A nanobody on a Gemmata phage tail protein: reading the interface one replacement at a time

The target was a phage tail protein from Gemmata, possibly one domain of it: MSTKQKILKCSDTRTMPFSVPEWGLELHLRTLSGAEWSSVLSKIVELEKKGKGLDSNTMICLHCLSEPNGSRIFADNDFDALASKDGAVLNRIAQAAAVFAGLRGEPEKKSSSVNPG

The binder was a nanobody of 124 residues, numbered straight along the chain: QVQLVESGGGLVQAGGSLRLSCAASGRTGSIPITGWFRQAPGKEREFVAAINRINGSTYYADSVKGRFTISRDNAKNTVYLQMNSLKPEDTAVYYCAAFAWVREGGYGYIRVYWGQGTQVTVSS

In silico complex, binder last:
Amino acid sequence: MSTKQKILKCSDTRTMPFSVPEWGLELHLRTLSGAEWSSVLSKIVELEKKGKGLDSNTMICLHCLSEPNGSRIFADNDFDALASKDGAVLNRIAQAAAVFAGLRGEPEKKSSSVNPG
Amino acid sequence: QVQLVESGGGLVQAGGSLRLSCAASGRTGSIPITGWFRQAPGKEREFVAAINRINGSTYYADSVKGRFTISRDNAKNTVYLQMNSLKPEDTAVYYCAAFAWVREGGYGYIRVYWGQGTQVTVSS
């Protein structure tokens, strides 16, 4: 098996356990593939065009809430249903998911982090 | 607030190259992702490429993979789009977009900042 084939065959999606007591559930957060990143960024742009920037939290949850095996819990057409959940809960999930998936740096006390550049 | 200034657009023959720049200023510390979208006449604005400064990852639309390269100069707070092997289908206004994490009313969320756009025209 070539190096190319070894890379493409393995799954590199990362997950971590994440508790949502308000829903009575122990869920997971997941990282996103390159294709998923381009899709999520496009969808966030569409939300901003409509004046719905706060719904970026719902969009992050929609993509990053995960089964233990790394599969998405919600499909794209579940957006409105997920958006109906408590905003503070969605915000808490989205903040943790954003850090884990690389949409945001960790909240920092020091600002001297090395840039990969 | 974040200001984005694009440059480098112009007229080029098919097969040619252009390099776009997007210089960011203002409160840039909250911007994990900077990228490019484009809009051709009569079409929706579409994703082209993005770079994540936190982990160094790059993302590309399928239509530009292998031809376009996004990069970042951290010292200048500038993101570049090197466009090679240009096709007439690449003709569009190219907009720089910064995806910034902001806080309003106790909630964090992503706000998108835009430049004014730069025209790229690819003649056959």

The starting design was modelled across a largely helical face of the target. Phe99, in CDR3, sat in a greasy patch formed by the target's Leu41, Ile44 and Val45. Further along CDR3, Trp101 lay against Ile60, Gln95, Ala98 and Arg104, while Tyr107 and Tyr109 covered the stretch from Gly53 and Leu54 to Gly87, Ala88 and Asn91. CDR1 and CDR2 supplied Pro32, Ile33, Asn52, Ile54 and Tyr59, which met Gly34, Trp37, Leu41 and the loop from Gly102 to Gly105. Every structure here, and every verdict on binding, was computed; nothing was measured. Each design was compared with the best one so far, which I will call the incumbent.

1. The first design carried Tyr59Val, in CDR2, and was predicted to be a comparable hit to the incumbent, which stayed in place. Tyr59 had rested on the target's Gly34 and Trp37. Val59 kept both contacts and added Ser38, while the binder's Asn52 also came up against Trp37. A smaller nonpolar side chain could apparently still cover this spot.

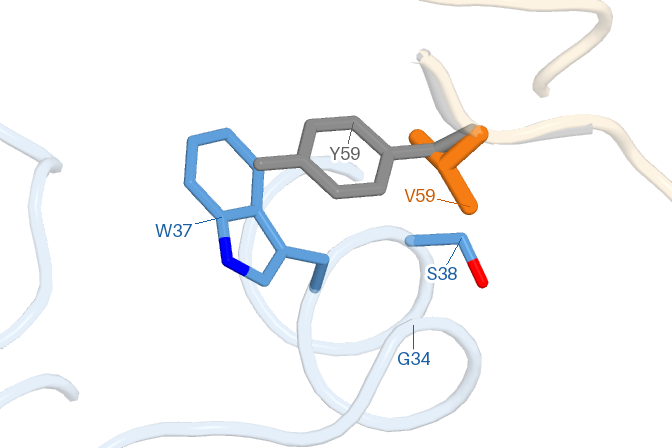
Close-up of Tyr59Val, with target residues Gly34, Trp37 and Ser38 in blue, the old side chain in gray and the new one in orange. The close-ups each come from a single predicted structure, whose polar contacts are dashed; the discussion ignores those that don't recur across predictions.

2. Next came three CDR2 replacements together, Asn52Leu + Ile54Gln + Tyr59Asn. Versus the incumbent, this was probably the weaker binder, so it was dropped. Asn52 had hydrogen-bonded through its side chain to the backbone of Gly102; Leu52 touched Trp37 instead. Ile54 had covered Arg104 and Gly105, and Gln54 held neither reliably. Asn59 kept Gly34 and Trp37 and gained a hydrogen bond to Ser38. The lost loop contacts may have outweighed that gain, but the three changes cannot be separated.

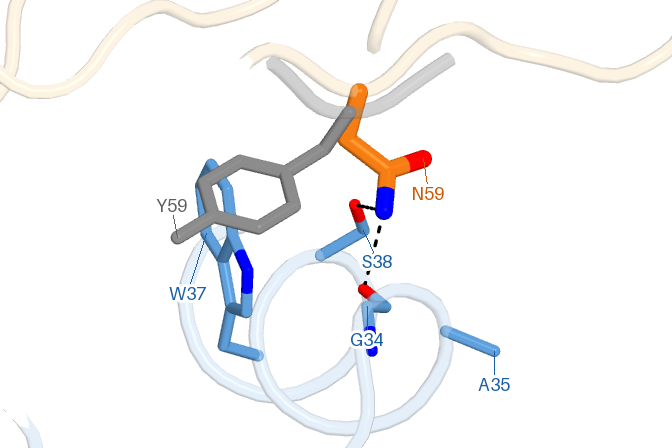
Close-up of Tyr59Asn, with target residues Gly34, Ala35, Trp37 and Ser38.

3. The third design combined Gly106Ala + Tyr109Leu + Arg111Thr, all in CDR3, and the model said it weakened the interface with the target. The incumbent stood. Ala106 grazed Asn91 just as Gly106 had, Leu109 still covered Gly53 and Leu54, and Thr111 made only a faint contact with Glu48, where Arg111 had made none that lasted. The visible loss was next door: the backbone of the binder's Ile110 let go of Ser56. That may have contributed, though no single replacement can be blamed.

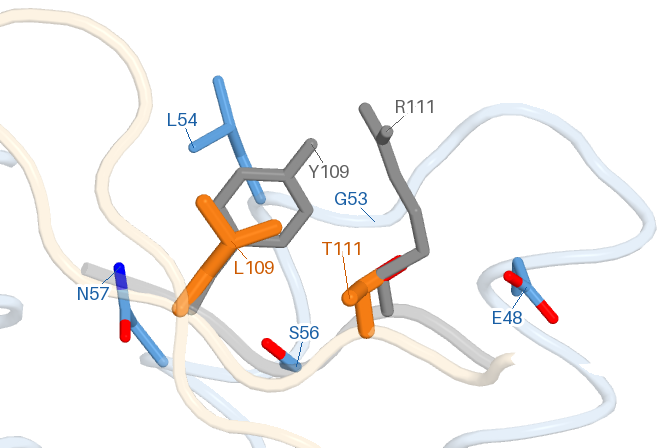
Close-up of Tyr109Leu and Arg111Thr, with target residues Glu48, Gly53, Leu54, Ser56 and Asn57.

4. The fourth design joined Ala50Asp in CDR2 to Tyr107Met + Val112Ile in CDR3. The predicted outcome was a destabilized complex, and the incumbent was kept. Asp50 gained a hydrogen bond to Ser38, and Ile112 reached Ile44 and Val45 as well as Glu48. Met107, however, kept only Asn91 from a set that had included Leu54, Gly87, Ala88 and a side-chain hydrogen bond to the backbone of Ala88. Ile33 and Tyr59 also came away from Trp37, and Phe99 from Ile44. Methionine has no hydroxyl to replace tyrosine's, which may be part of the story.

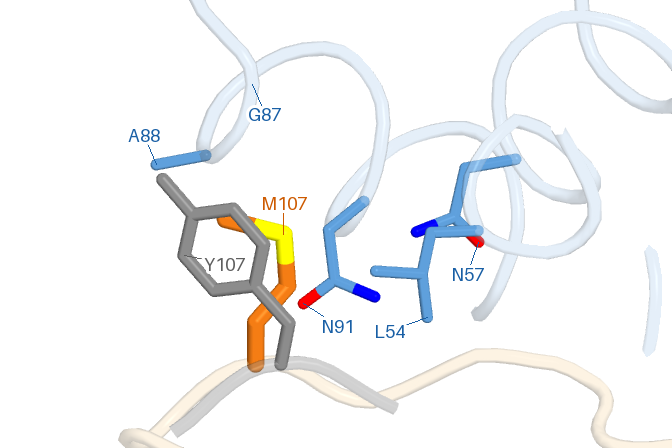
Close-up of Tyr107Met, with target residues Leu54, Asn57, Gly87, Ala88 and Asn91.

5. Tyr109Phe, a single replacement in CDR3, was predicted to bring no real change in affinity, and the incumbent remained. Tyr109 had lain on Gly53 and Leu54, and Phe109 did the same. The two side chains differ by one hydroxyl, and that group had no modelled hydrogen bond to the target, so its removal probably cost little.

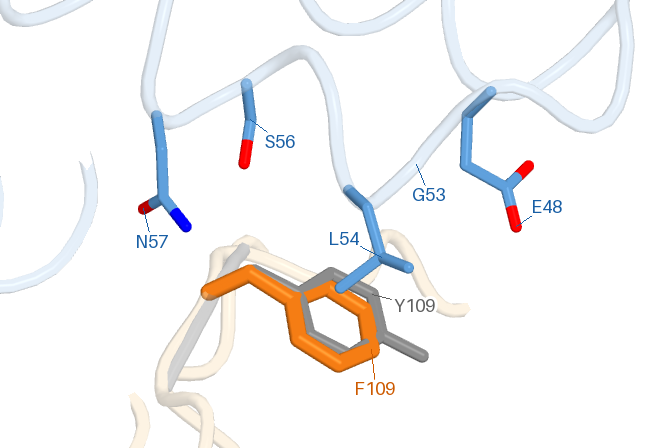
Close-up of Tyr109Phe, with target residues Glu48, Gly53, Leu54, Ser56 and Asn57.

6. The design with Trp101Asp, in the middle of CDR3, was predicted to be a weaker hit than the incumbent and was not carried forward. Trp101 had spread over Ile60, Gln95, Ala98 and Arg104. Asp101 formed a salt bridge with Arg104, a sensible pairing of charges, but gave up the other three; Tyr59 also lost Gly34. One salt bridge probably did not repay the loss of so much aromatic surface.

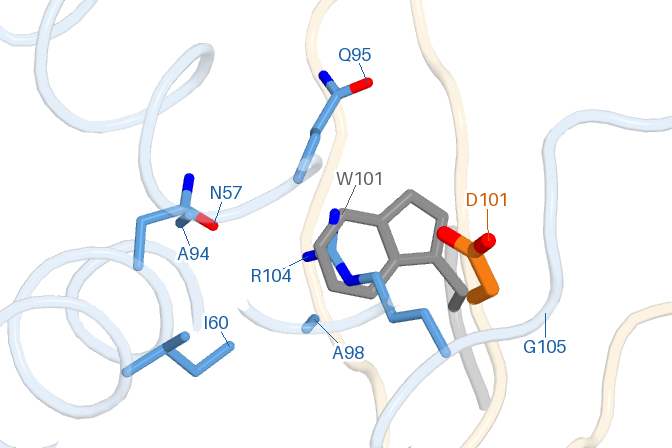
Close-up of Trp101Asp, with target residues Asn57, Ile60, Ala94, Gln95, Ala98, Arg104 and Gly105.

7. The seventh design held Arg53Ser in CDR2 and Gly106Ile + Tyr107Val in CDR3. Versus the incumbent, it was probably an equally good binder, so nothing was adopted. Residue 53 had no lasting contact before or after, and residue 106 only brushed Asn91 in either form. Val107 kept Leu54 but lost Gly87, Ala88, Asn91 and the hydrogen bond to the backbone of Ala88. The contacts alone would have suggested a penalty, and they do not show what made up for it.

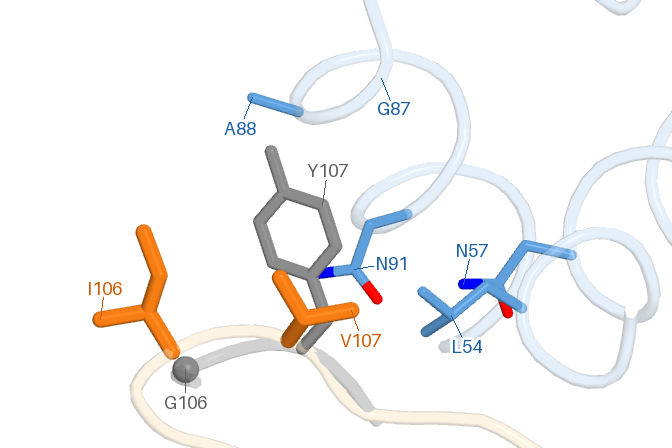
Close-up of Tyr107Val and Gly106Ile, with target residues Leu54, Asn57, Gly87, Ala88 and Asn91.

8. The eighth design made one replacement in CDR3, Phe99Ser, and the model said it weakened the interface severely. The incumbent stayed. Phe99 had filled the patch of Leu41, Ile44 and Val45. With Ser99, the modelled placement was too uncertain to read contacts from. A small polar side chain offers little to a nonpolar patch, which is the likely reason.

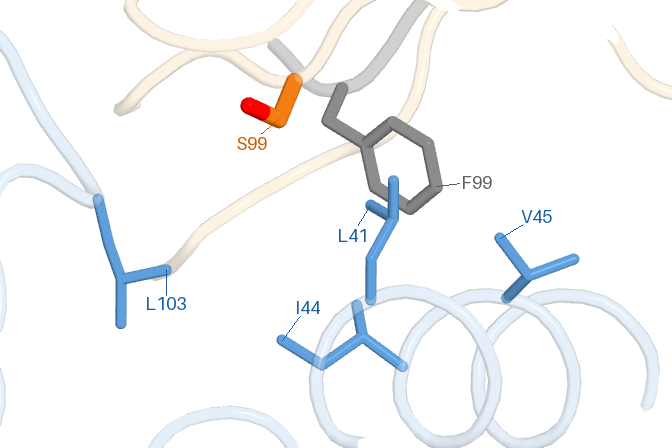
Close-up of Phe99Ser, with target residues Leu41, Ile44, Val45 and Leu103.

9. For Pro32Thr, in CDR1, the predicted outcome was a complex left about as stable as before, and the incumbent held. Pro32 had touched Leu103. Thr32 kept that contact, added Arg104, and made a side-chain hydrogen bond to the backbone of Leu103, while Ile54 lost its hold on Arg104. The gain and the loss may roughly have cancelled.

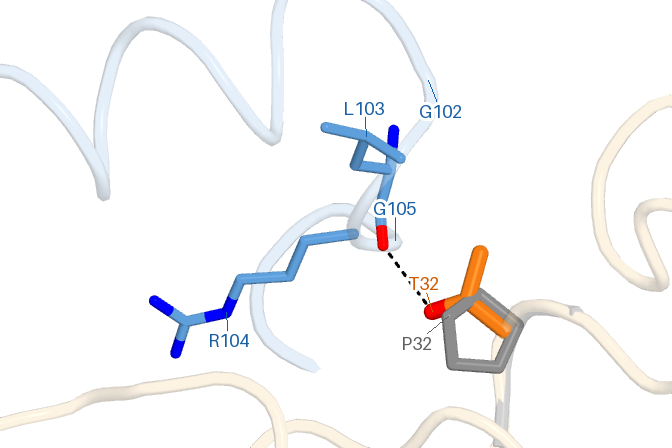
Close-up of Pro32Thr, with target residues Gly102, Leu103, Arg104 and Gly105.

10. Ile110Leu, near the end of CDR3, was predicted to bring a gain in affinity, and this design became the new incumbent. Ile110 had sat against Ile44; Leu110 moved to Leu103 and kept the backbone hydrogen bond to Ser56. The backbone of Val112 gained a hydrogen bond to Glu48, while Trp101 lost Gln95. Both side chains are nonpolar and equal in size, so the benefit probably lay in how the differently branched one fitted.

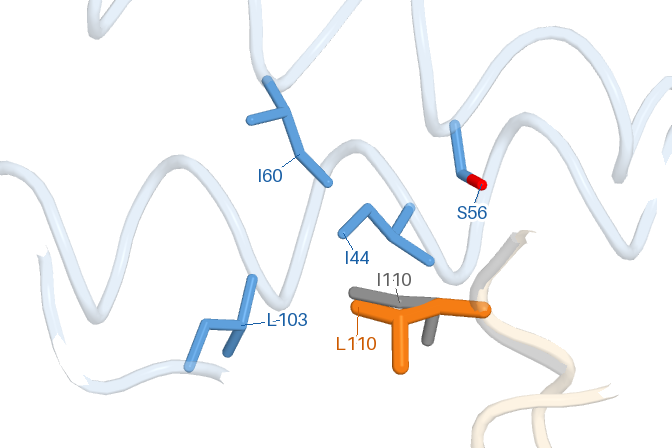
Close-up of Ile110Leu, with target residues Ile44, Ser56, Ile60 and Leu103.

11. Trp101Gln was built on that new incumbent, and was predicted to be a far weaker hit. It was discarded. Trp101 now touched Ala98, Leu103 and Arg104 and hydrogen-bonded through its side chain to the backbone of Leu103; Gln101 kept only Arg104. Pro32, Ile54 and Tyr107 each picked up a contact, but Phe37 lost Ser42. Glutamine is polar and lacks the broad ring system, so it probably could not cover the same surface.

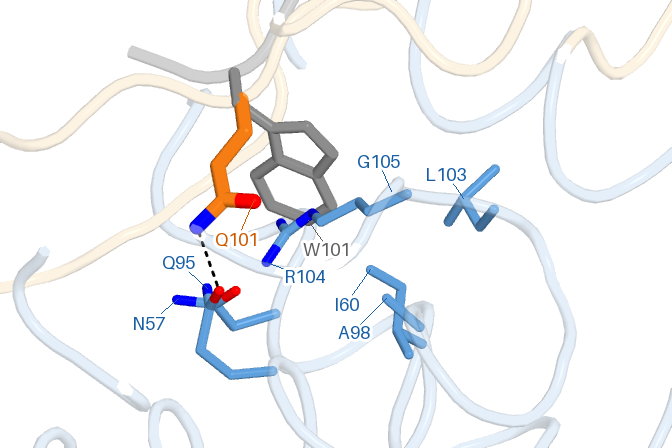
Close-up of Trp101Gln, with target residues Asn57, Ile60, Gln95, Ala98, Leu103, Arg104 and Gly105.

12. Pro32Ala returned to CDR1. Versus the incumbent, it was probably an equally good binder, and the incumbent was retained. Pro32 had touched Leu103, and so did Ala32. A small nonpolar side chain seemed to be enough here.

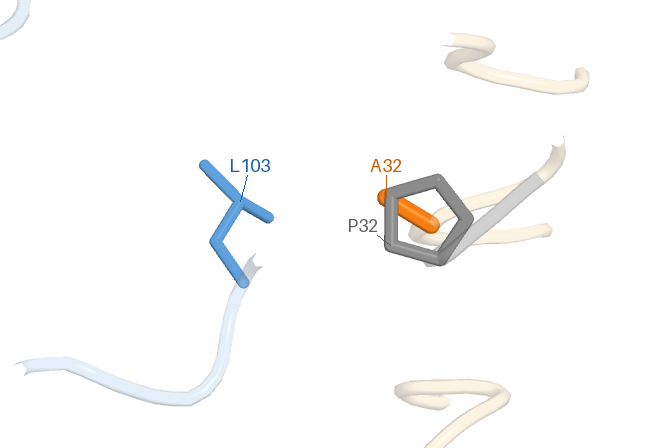
Close-up of Pro32Ala, with target residue Leu103.

13. The next design made three CDR3 replacements, Phe99Leu + Tyr107Gly + Tyr109Glu, and the model said they weakened the interface drastically. The incumbent stayed. Leu99 made only slight contact with Leu41 and Ile44 and lost Val45. Gly107 gave up Gly87, Ala88 and Asn91, leaving a backbone hydrogen bond to Arg104. Glu109 kept Leu54 but not Gly53. The backbones of Gly108 and Leu110 also lost their hydrogen bonds to Asn57 and Ser56. Losing two aromatic anchors and adding a charge may all have hurt, in shares that cannot be told apart.

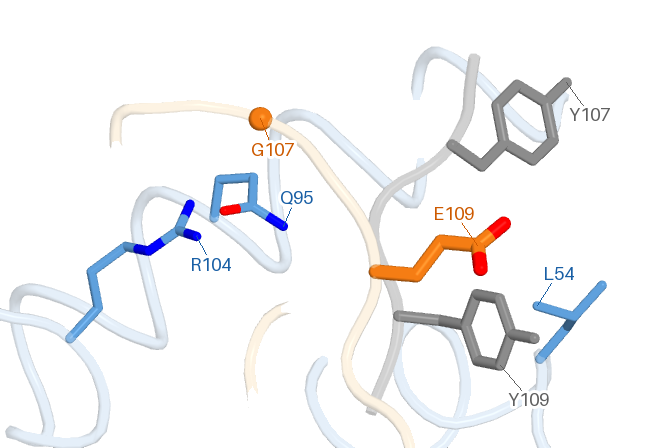
Close-up of Tyr107Gly and Tyr109Glu, with the old binder laid onto the new pose and target residues Leu54, Gln95 and Arg104.

14. Then came Phe99Val + Tyr107Asn + Arg111Trp, also in CDR3. The predicted outcome was a badly destabilized complex, and the incumbent was kept. Phe99 had held Leu41, Ile44 and Val45, Tyr107 had held Gly87, Ala88 and Asn91, and Arg111 had only grazed Glu48. None of the three new side chains was placed reliably enough to describe, so the contacts cannot say which replacement did the most harm.

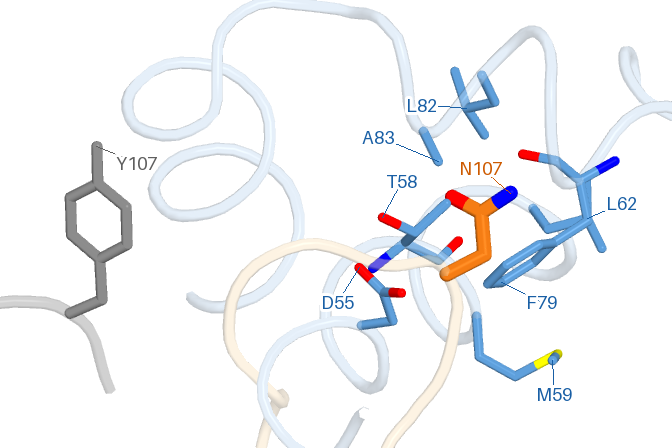
Close-up of Tyr107Asn, with the variant laid onto the earlier design's pose and target residues Asp55, Thr58, Met59, Leu62, Phe79, Leu82 and Ala83.

15. The fifteenth design took one replacement from each CDR, Pro32Ala + Ile54Leu + Gly108Ser, and was predicted to gain affinity. It became the incumbent. Ala32 kept Leu103 and Leu54 kept Arg104. Ser108 preserved the backbone hydrogen bonds to Asn57, Asn91 and Gln95, and its new side chain added one to Arg104. Leu110 lost Leu103, and the backbone of Val112 lost Glu48. Since Pro32Ala alone had made little difference, the gain more likely involved the other two, and the added hydrogen bond is a plausible contributor.

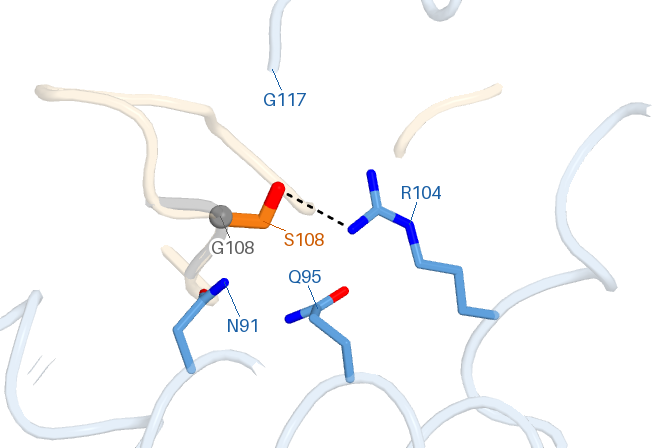
Close-up of Gly108Ser, with target residues Asn91, Gln95, Arg104 and Gly117.

16. The design with Phe99Met was predicted to be a weaker hit than the incumbent and was set aside. Phe99 had touched Leu41, Ile44 and Val45; Met99 kept the first two but lost Val45, and Ile33 lost Trp37. Methionine is nonpolar but has no ring, and that probably left the patch less well covered.

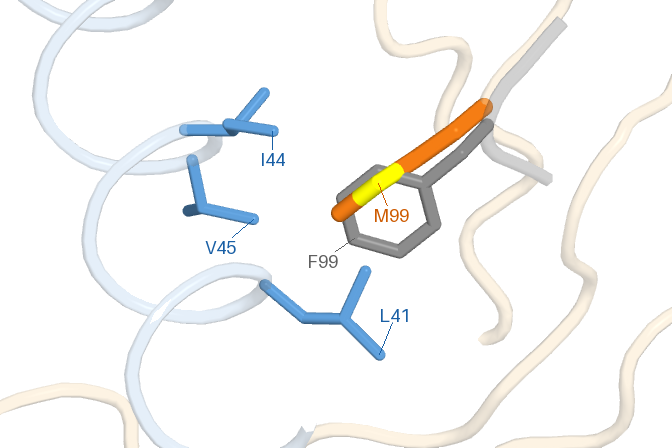
Close-up of Phe99Met, with target residues Leu41, Ile44 and Val45.

The best design overall was therefore the fifteenth, with Pro32Ala, Ile54Leu, Gly108Ser and Ile110Leu relative to the start, and it was predicted to bind far better than the starting design: QVQLVESGGGLVQAGGSLRLSCAASGRTGSIAITGWFRQAPGKEREFVAAINRLNGSTYYADSVKGRFTISRDNAKNTVYLQMNSLKPEDTAVYYCAAFAWVREGGYSYLRVYWGQGTQVTVSS

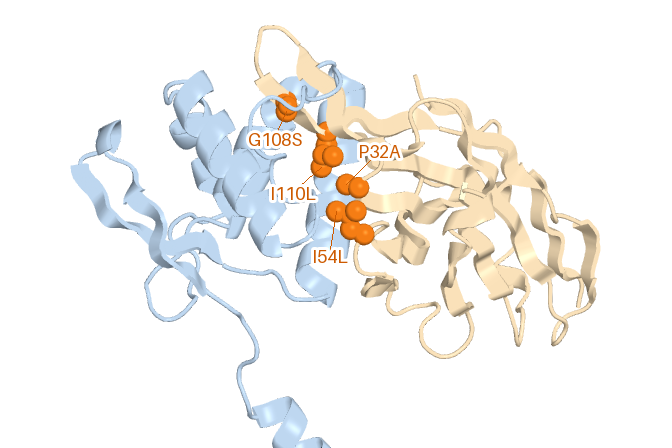
The whole final complex, with the target in pale blue, the binder in pale orange and the side chains that differ from the start as orange spheres.

What did this target want from a binder, as far as the predictions go? Above all, they favored an aromatic side chain at 99, set into Leu41, Ile44 and Val45: serine and methionine each lost ground alone, and leucine and valine appeared only in losing combinations. They also favored tryptophan at 101, since neither a charged aspartate nor a polar glutamine made up for its broad surface, even beside Arg104. At 109, tyrosine and phenylalanine served equally well over Gly53 and Leu54; leucine and glutamate occurred only in weaker combinations, so their own cost is unknown.

Other positions were more forgiving. Residue 32 needed only something small near Leu103, and residue 59 accepted valine beside Trp37. At 107, tyrosine made the fullest contacts, yet valine was tolerated in one combination, while methionine, glycine and asparagine sat in losing ones. Leucine was favored over isoleucine at 110. Serine at 108 and leucine at 54 came in with a winning set, so both are worth keeping, with their separate value unproven. The thing to avoid was trading the large nonpolar and aromatic contacts of CDR3 for a single polar or charged one.